Minibinder replacements against a Bacillaceae abasic site processing protein

The target is the abasic site processing protein from Bacillaceae.

Target sequence: MCGRFTLTADAEQLMALFQLSFFPEEYVPRFNISPSQQVLSAVKAAEGYKAGYLKWGLVPFWVKDAKKWKPLINARAESLEEKASFKHLLDKRRCIIFADGYYEWKEKGGKKRPYRIVKQDGKPFAFAGLWDKNDGEAGGLPTCTIITVPANGELGEIHDRMPAIFTVREEIAAWLDKSKPFPEVRPLLKTAPENLFYAYEVSPAVNSPKNESEACIRPAEEE

Starting binder sequence: MAYFGPDYRLYQFTDRELRNLDDQERAGIRETVLADYRKYKNKTSRRARFIRREARRILRILARR

Here is the predicted structure of the unmutated complex.
């Protein structure tokens, strides 16, 4: 399950790399982004790509009592069109979620060890996402989910799922283009190629979602 | 909590889609459909007839496994 990630890049880097028309003033880098938090996302607006916040953990429009609903932090690409929680979002409510790394825990010797997965060049990338707005909740905050695919062989050594990731602007443009129906953009939801990402073991500081420091991304010390 | 009226997208689910819901989808959809049915139970409009008909369809399907 993709349930923790990072966005450590500064606003200037994100705006330039993703050609954003708008960027929120209150942005700060994050080292341990967790479910239920607001996450930096983008959609295509009339004036270009607009960055903003979505709450991570999708609550469909048709949910009446949010307290009884377990927010959906991931959506499997293989079953999007079959799920009542996601089907209605596929044509018009696509988003991206910015990241520069994500965490997975690997079982090793009866213990789960945290790994951070990053691009080889250390640059930011985007998760494919879906969003919804439930007008029946107090506040009516929009929520999102991260789409997952099978991991590649390399990352599959750690965990069998990975986010659907965009690393090139053309993929992002197509994914966010509301004029393209979902069947046209579904092929973009693919496993990342081998050798584009690497994983390194990090400090167990990340295990607590409350730890929001650079310690979370530091390599684990060798014994 | 203010009632915002029925979202007609909810009533566009096919019988097949309704039979394939997971447990929390089923519970959440059922709760909302029941609320709509109660709201429109004694009303006489074309909208009320549509909601009652579709709510009964959905609830019947959700009552099966």
């Amino acid at each position: 399950m993709c349930g923790r990630f990072t966005l450590t890049a500064d606003a200037e880097q994100l705006m330039a790399l993703f050609q954003l028309s708008f960027f929120p003033e209150e942005y700060v880098p994050r080292f341990n982004i967790s479910p239920s938090q607001q996450v930096l996302s983008a959609v295509k607006a009339a004036e270009g790509y607009k960055a903003g916040y979505l709450k991570w953990g999708l609550v469909p429009f048709w949910v009446k009592d949010a307290k009884k609903w377990k927010p959906l932090i991931n959506a499997r690409a293989e079953s999007l069109e079959e799920k009542a929680s996601f089907k209605h979002l596929l044509d018009k409510r696509r988003c991206i979620i910015f990241a520069d790394g994500y965490y997975e825990w690997k079982e090793k010797g009866g213990k789960k060890r945290p790994y951070r997965i990053v691009k080889q060049d250390g640059k930011p990338f985007a998760f494919a996402g879906l969003w919804d707005k439930n007008d029946g909740e107090a506040g009516g905050l929009p929520t999102c989910t991260i789409i997952t695919v099978p991991a590649n062989g390399e990352l599959g050594e750690i965990h069998d799922r990975m986010p659907a990731i965009f690393t090139v602007r053309e993929e992002i443009a197509a994914w966010l283009d509301k004029s393209k129906p979902f069947p046209e953009v579904r092929p973009l939801l693919k496993t990342a190629p081998e050798n584009l990402f690497y994983a390194y073991e990090v400090s167990p500081a990340v295990n607590s979602p409350k730890n929001e420091s650079e310690a979370c991304i530091r390599p684990a010390e060798e014994e | 909590m203010a009632y915002f009226g029925p979202d007609y997208r909810l009533y566009q689910f096919t019988d097949r889609e309704l039979r394939n819901l997971d447990d929390q989808e089923r519970a959440g959809i059922r709760e909302t459909v029941l609320a709509d049915y109660r709201k429109y139970k004694n009303k006489t409009s074309r909208r009320a007839r549509f909601i009652r008909r579709e709510a009964r369809r959905i609830l019947r399907i959700l009552a099966r496994r």

All structures and binding effects described here are predicted by computation, not measured at the bench.

Replacement G28A; predicted standing against the parent, here the starting design: outperforms it. Binder G28, in helix 3, only grazes target W62, whereas alanine rests against both W62 and W69. The added methyl probably fills a small space by the two rings, and alanine also suits a helix better than glycine. Binder E25 loses a hydrogen bond to the backbone of target A84, and binder E31 loses contact with target K64. This candidate becomes the parent.

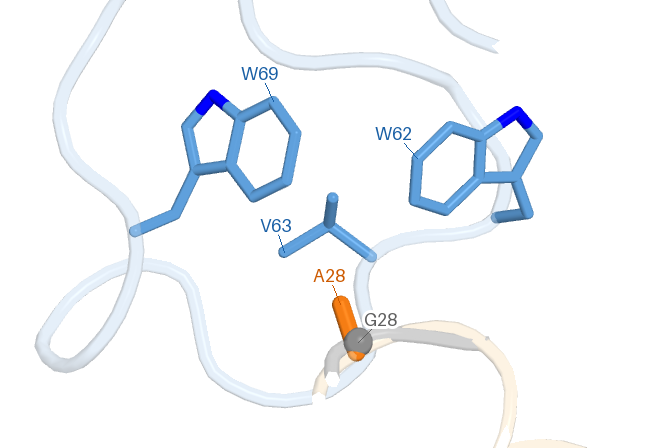
G28A beside target W62, V63 and W69, with the old side chain gray, the new one orange and target residues blue. Each close-up shows one of several predicted models, with close polar atoms joined by dashes; the discussion ignores those that don't recur across predictions.

Predicted effect on affinity, D7N+A28V: strongly detrimental. In the parent, binder loop residue D7 lies against target F61, and binder A28 meets the two target tryptophans. The candidate has no reliable placement on the target. Branched valine may be too bulky where alanine fits, but its effect cannot be separated from that of D7N. The parent stays.

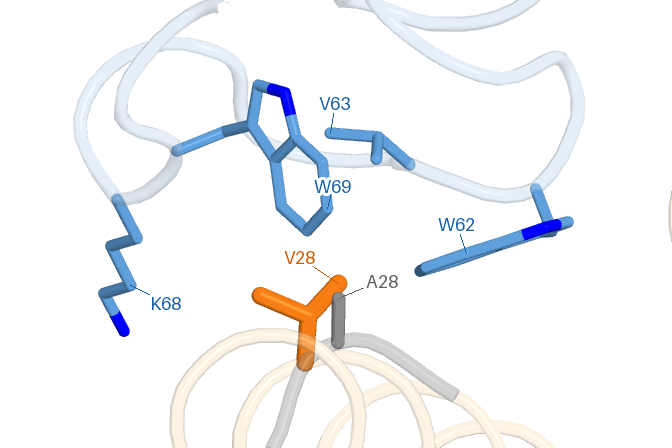
A28V with target W62, V63, K68 and W69.

The computed outcome of L10Y+Q24D+I29L is a large loss of binding to the target. In the parent, L10 in helix 1 touches target F61 and W62. In helix 3, I29 touches target W62, while Q24 lies along target W69 and K70 and hydrogen-bonds to the K70 backbone. The new complex is too uncertain to show which change does the damage, and none is kept.

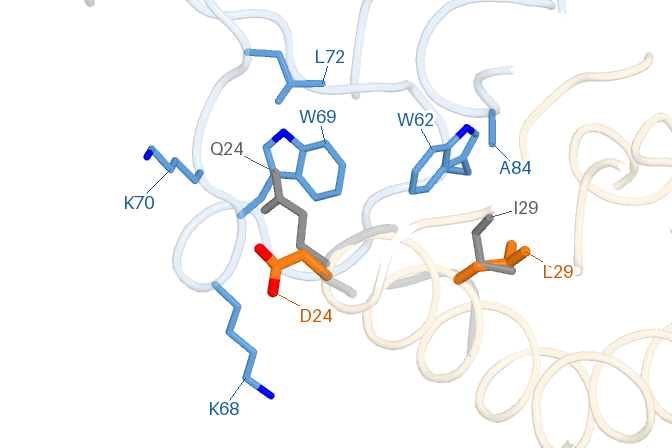
Q24D and I29L laid onto the parent's pose, near target W62, W69, K70 and A84.

With E17L+L21Q installed, the candidate is predicted to be a superior binder. Binder E17, in helix 2, gives up a salt bridge with target K87, but leucine still touches K87 and also reaches E82, K83 and A84. In the following binder loop, L21 only brushes target A84; glutamine sits against K83 and A84 and hydrogen-bonds to the backbone of E82 and A84. This stretch seems to offer both nonpolar surface and free backbone groups, though neither replacement can be credited alone. Elsewhere, binder F13 gains contact with target F61, and binder E25 loses its bond to the target S85 backbone. This candidate is the new parent.

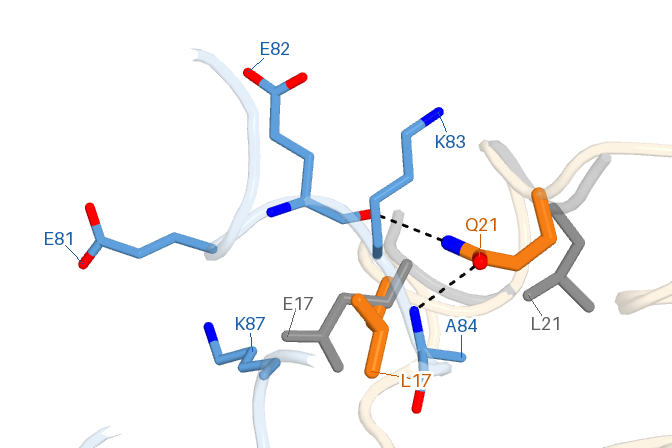
E17L+L21Q with target E82, K83, A84 and K87.

Carrying Y8P+A35D, the modelled complex appears about as stable as the parent's. Binder position 8, in helix 1, makes no lasting target contact with either residue. In helix 3, D35 keeps alanine's contact with target K64 and adds a salt bridge, but binder K39 now sits near that same lysine. The repulsion may offset the bridge, or an exposed ion pair may simply be worth little. The parent is retained.

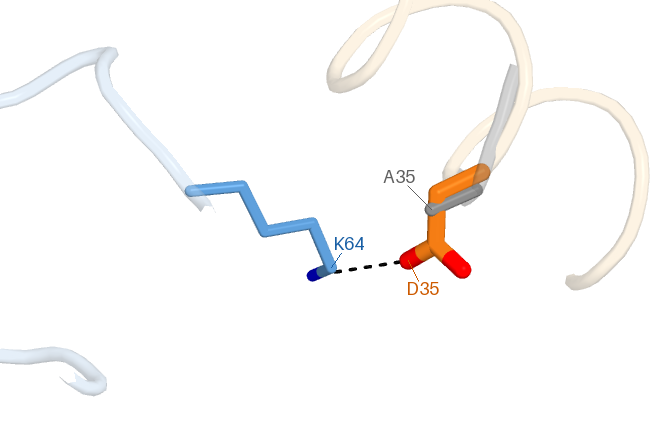
A35D beside target K64.

Here Y3V+L10F+F13Y lowers predicted binding. Binder loop position 3 stays off the interface. Binder L10, touching target W62 in this parent, becomes a phenylalanine touching F61 too. Binder loop residue F13 contacts target F61, W62 and A84; tyrosine keeps A84 and hydrogen-bonds to its backbone and to H88, but leaves both aromatic rings. The polar bonds may not repay that packing. Binder L17 and A35 also lose target K83 and K64 respectively, although binder T32 picks up K64. The set is dropped.

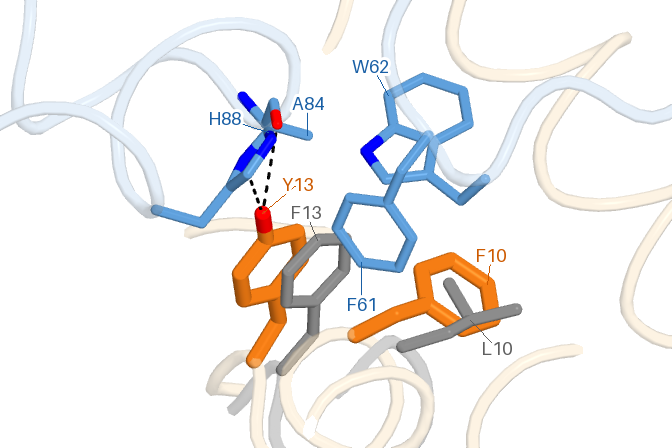
F13Y and L10F with target F61, W62, A84 and H88.

Replacement set M1E+D7I+E31T; predicted standing against the parent: underperforms it by a wide margin. In the parent, terminal M1 has no regular target partner, D7 touches target F61, and E31 in helix 3 forms a salt bridge with target K68 while lying near the like-charged D65. No dependable bound arrangement emerges for the candidate, so the contacts leave the cause open. The parent stays.

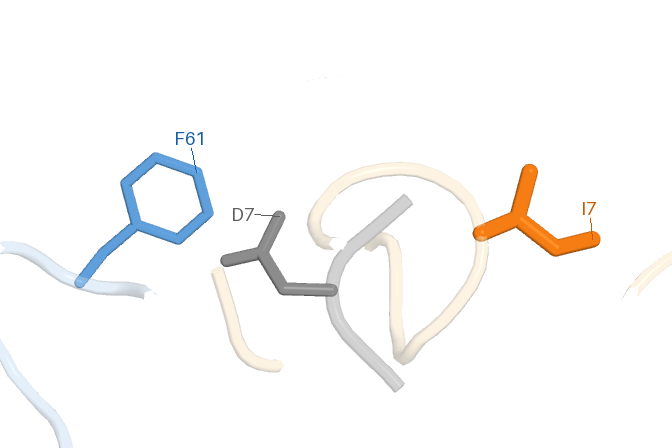
D7I laid onto the parent's pose, beside target F61.

Expected effect on affinity, D7R+Q21L+Q24D: detrimental. All three binder positions loosen their contacts: R7 only skims target F61, L21 target A84, and D24 target W69. The hydrogen bonds from the two glutamines to the target backbone at E82, A84 and K70 disappear, a plausible cause, since neither leucine nor charged aspartate has a side-chain donor. Binder E25 regains its bond to the target S85 backbone but loses contact with W69. Nothing is carried forward.

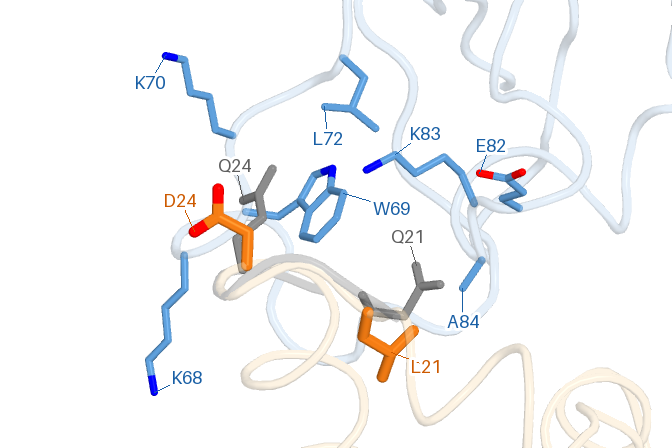
Q21L and Q24D with target W69, K70, E82, K83 and A84.

The predicted outcome of Q24I is a large loss of binding to the target. This single replacement isolates binder Q24, which lies against target W69 and K70 and bonds to the K70 backbone. The candidate cannot be placed with confidence, so its contacts are unknown. Isoleucine is shorter, branched and has no amide, suggesting that the site needs glutamine's reach and polarity together. Q24 stays.

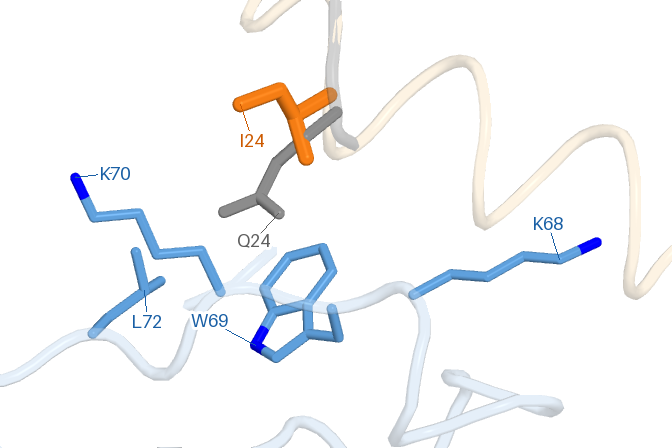
Q24I laid onto the parent's pose, near target K68, W69, K70 and L72.

With D7N+A28Q installed, the candidate is expected to be a far inferior binder. Binder Q28 keeps alanine's contacts with target W62 and W69, adds V63 and D65, and hydrogen-bonds to the backbone of K64 and D65. Yet binder N7 hardly reaches target F61, binder F13 loses F61, binder A35 loses target K64, and the salt bridge from binder E31 to target K68 breaks. A larger residue at 28 may wedge the surfaces apart. That would fit valine too, but both candidates also carry D7N, which could be responsible. The parent is unchanged.

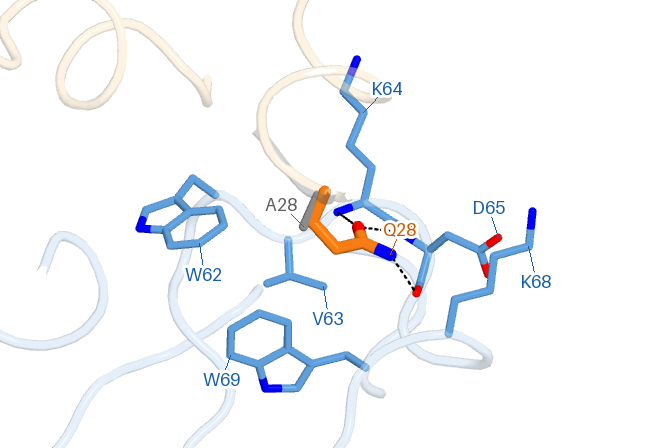
A28Q with target W62, V63, K64, D65 and W69.

Carrying E31D+A35D, the computed complex appears roughly as stable as the parent's. The shorter binder D31 loses the salt bridge with target K68 and also escapes the like charge of D65, while binder D35 again pairs with target K64. One ion pair replaces another, which may explain the even result. The pair is not adopted here.

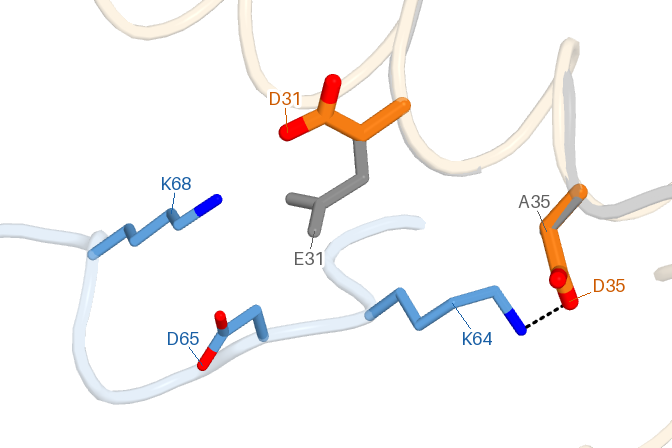
E31D+A35D with target K64, D65 and K68.

Here F13T+I29V sharply lowers predicted binding. Both replacements shrink binder side chains that touch target W62, and F13 also covers target F61 and A84. The candidate settles into no trustworthy pose. Loss of nonpolar surface against the aromatic rings is a likely reason, though each replacement's share is unknown. Both are discarded.

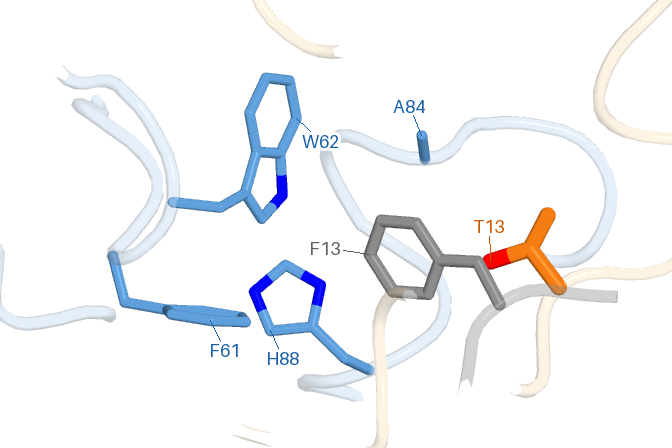
F13T with target F61, W62, A84 and H88.

Replacement set F4K+E31D+A35D; predicted standing against the parent: outperforms it. Binder D31 gives up the bridge to target K68 and only grazes K64 and K68, while binder D35 forms its salt bridge with target K64. Because E31D+A35D alone is about neutral on the same parent, the difference points to F4K, at least in this combination. Binder loop residue F4 has no consistent target contact, and lysine just brushes target D135. Loose charge attraction or removal of an exposed nonpolar group may help, but so faint a contact does not establish the reason. All three replacements pass into the new parent.

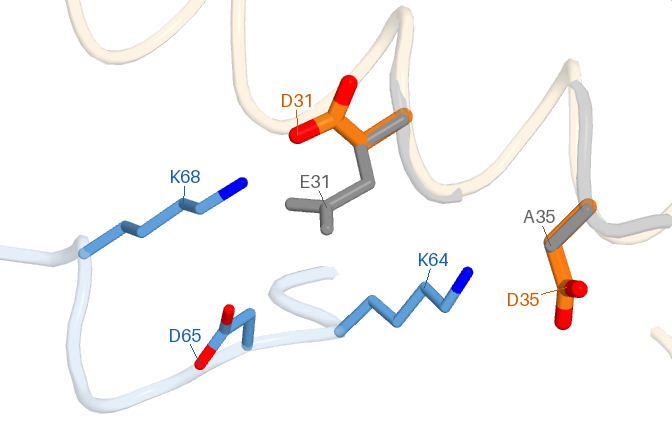
The E31D and A35D replacements of this candidate, with target K64, D65 and K68.

Modelled effect on affinity, I29A: detrimental. Binder position 29 still touches target W62, but alanine presumably covers less of the ring than isoleucine does. Farther along helix 3, binder D35 also loses its salt bridge with target K64, perhaps through a small shift of the helix. I29 stays.

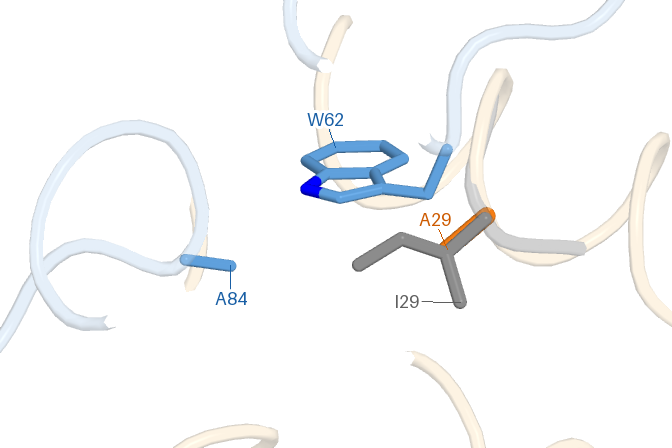
I29A with target W62 and A84.

The expected outcome of L17I+D22G+Q24N is a large loss of binding to the target. Target K83 loses both its packing with binder position 17 and its salt bridge with binder loop residue D22, although binder I17 retains target E82, A84 and K87. Binder N24 preserves glutamine's contacts, including the bond to the target K70 backbone, while binder F13 loses target F61. A weaker hold on K83 and a more flexible glycine loop may both contribute, but no replacement is isolated. The parent stays.

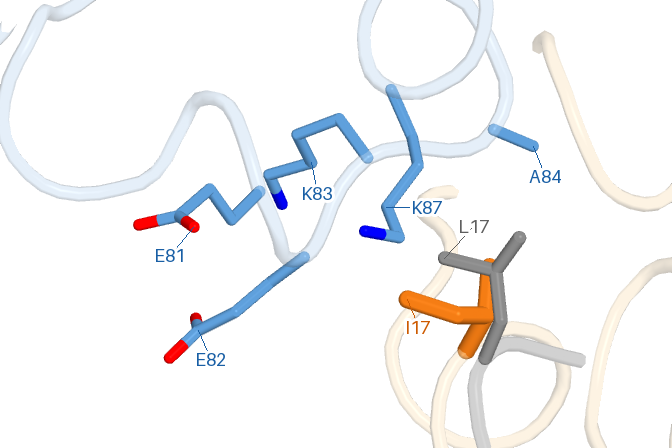
L17I with target E82, K83, A84 and K87.

The best design overall carries F4K+E17L+L21Q+G28A+E31D+A35D. It is predicted to bind far better than the starting design, and its interface is modelled with confidence.

Final binder sequence: MAYKGPDYRLYQFTDRLLRNQDDQERAAIRDTVLDDYRKYKNKTSRRARFIRREARRILRILARR

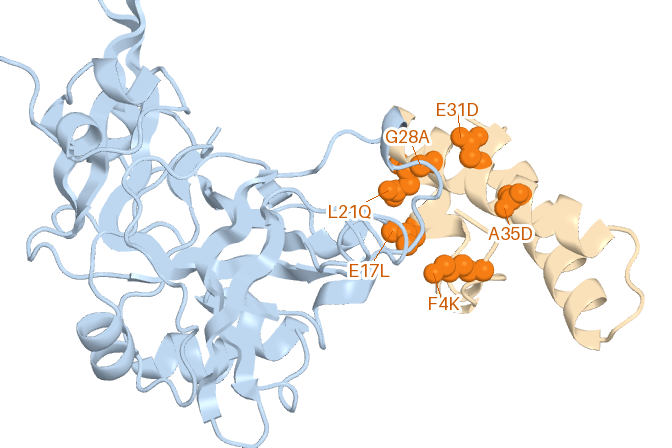
The whole final complex, with the target pale blue, the binder pale orange and side chains that differ from the start as orange spheres.

The predictions favor a binder that covers the target's aromatic loop residues F61, W62 and W69 with well-fitted nonpolar side chains: leucine at binder position 10, phenylalanine at 13, alanine at 28 and isoleucine at 29. Single replacements support alanine over glycine at 28 and isoleucine over alanine at 29. Beside this patch, they favor glutamine at 24, reaching the target K70 backbone. Along target E82 to K87, they favor leucine at 17 together with a backbone-bonding glutamine at 21, with binder D22 paired to target K83. Binder R9, E25 and T32 also contact the target, but their alternatives are untested.

At the edge, the predictions favor lysine at binder position 4 alongside aspartates at 31 and 35, although exchanging salt bridges alone brings no clear gain. They argue against isoleucine at 24 and, less certainly because the replacements come in groups, against larger residues at 28, smaller or more polar residues at 13, shorter residues at 24, and replacing D7 or D22. Extra hydrogen bonds bring no predicted benefit in the candidates that also lose the packing of binder F13 against target F61.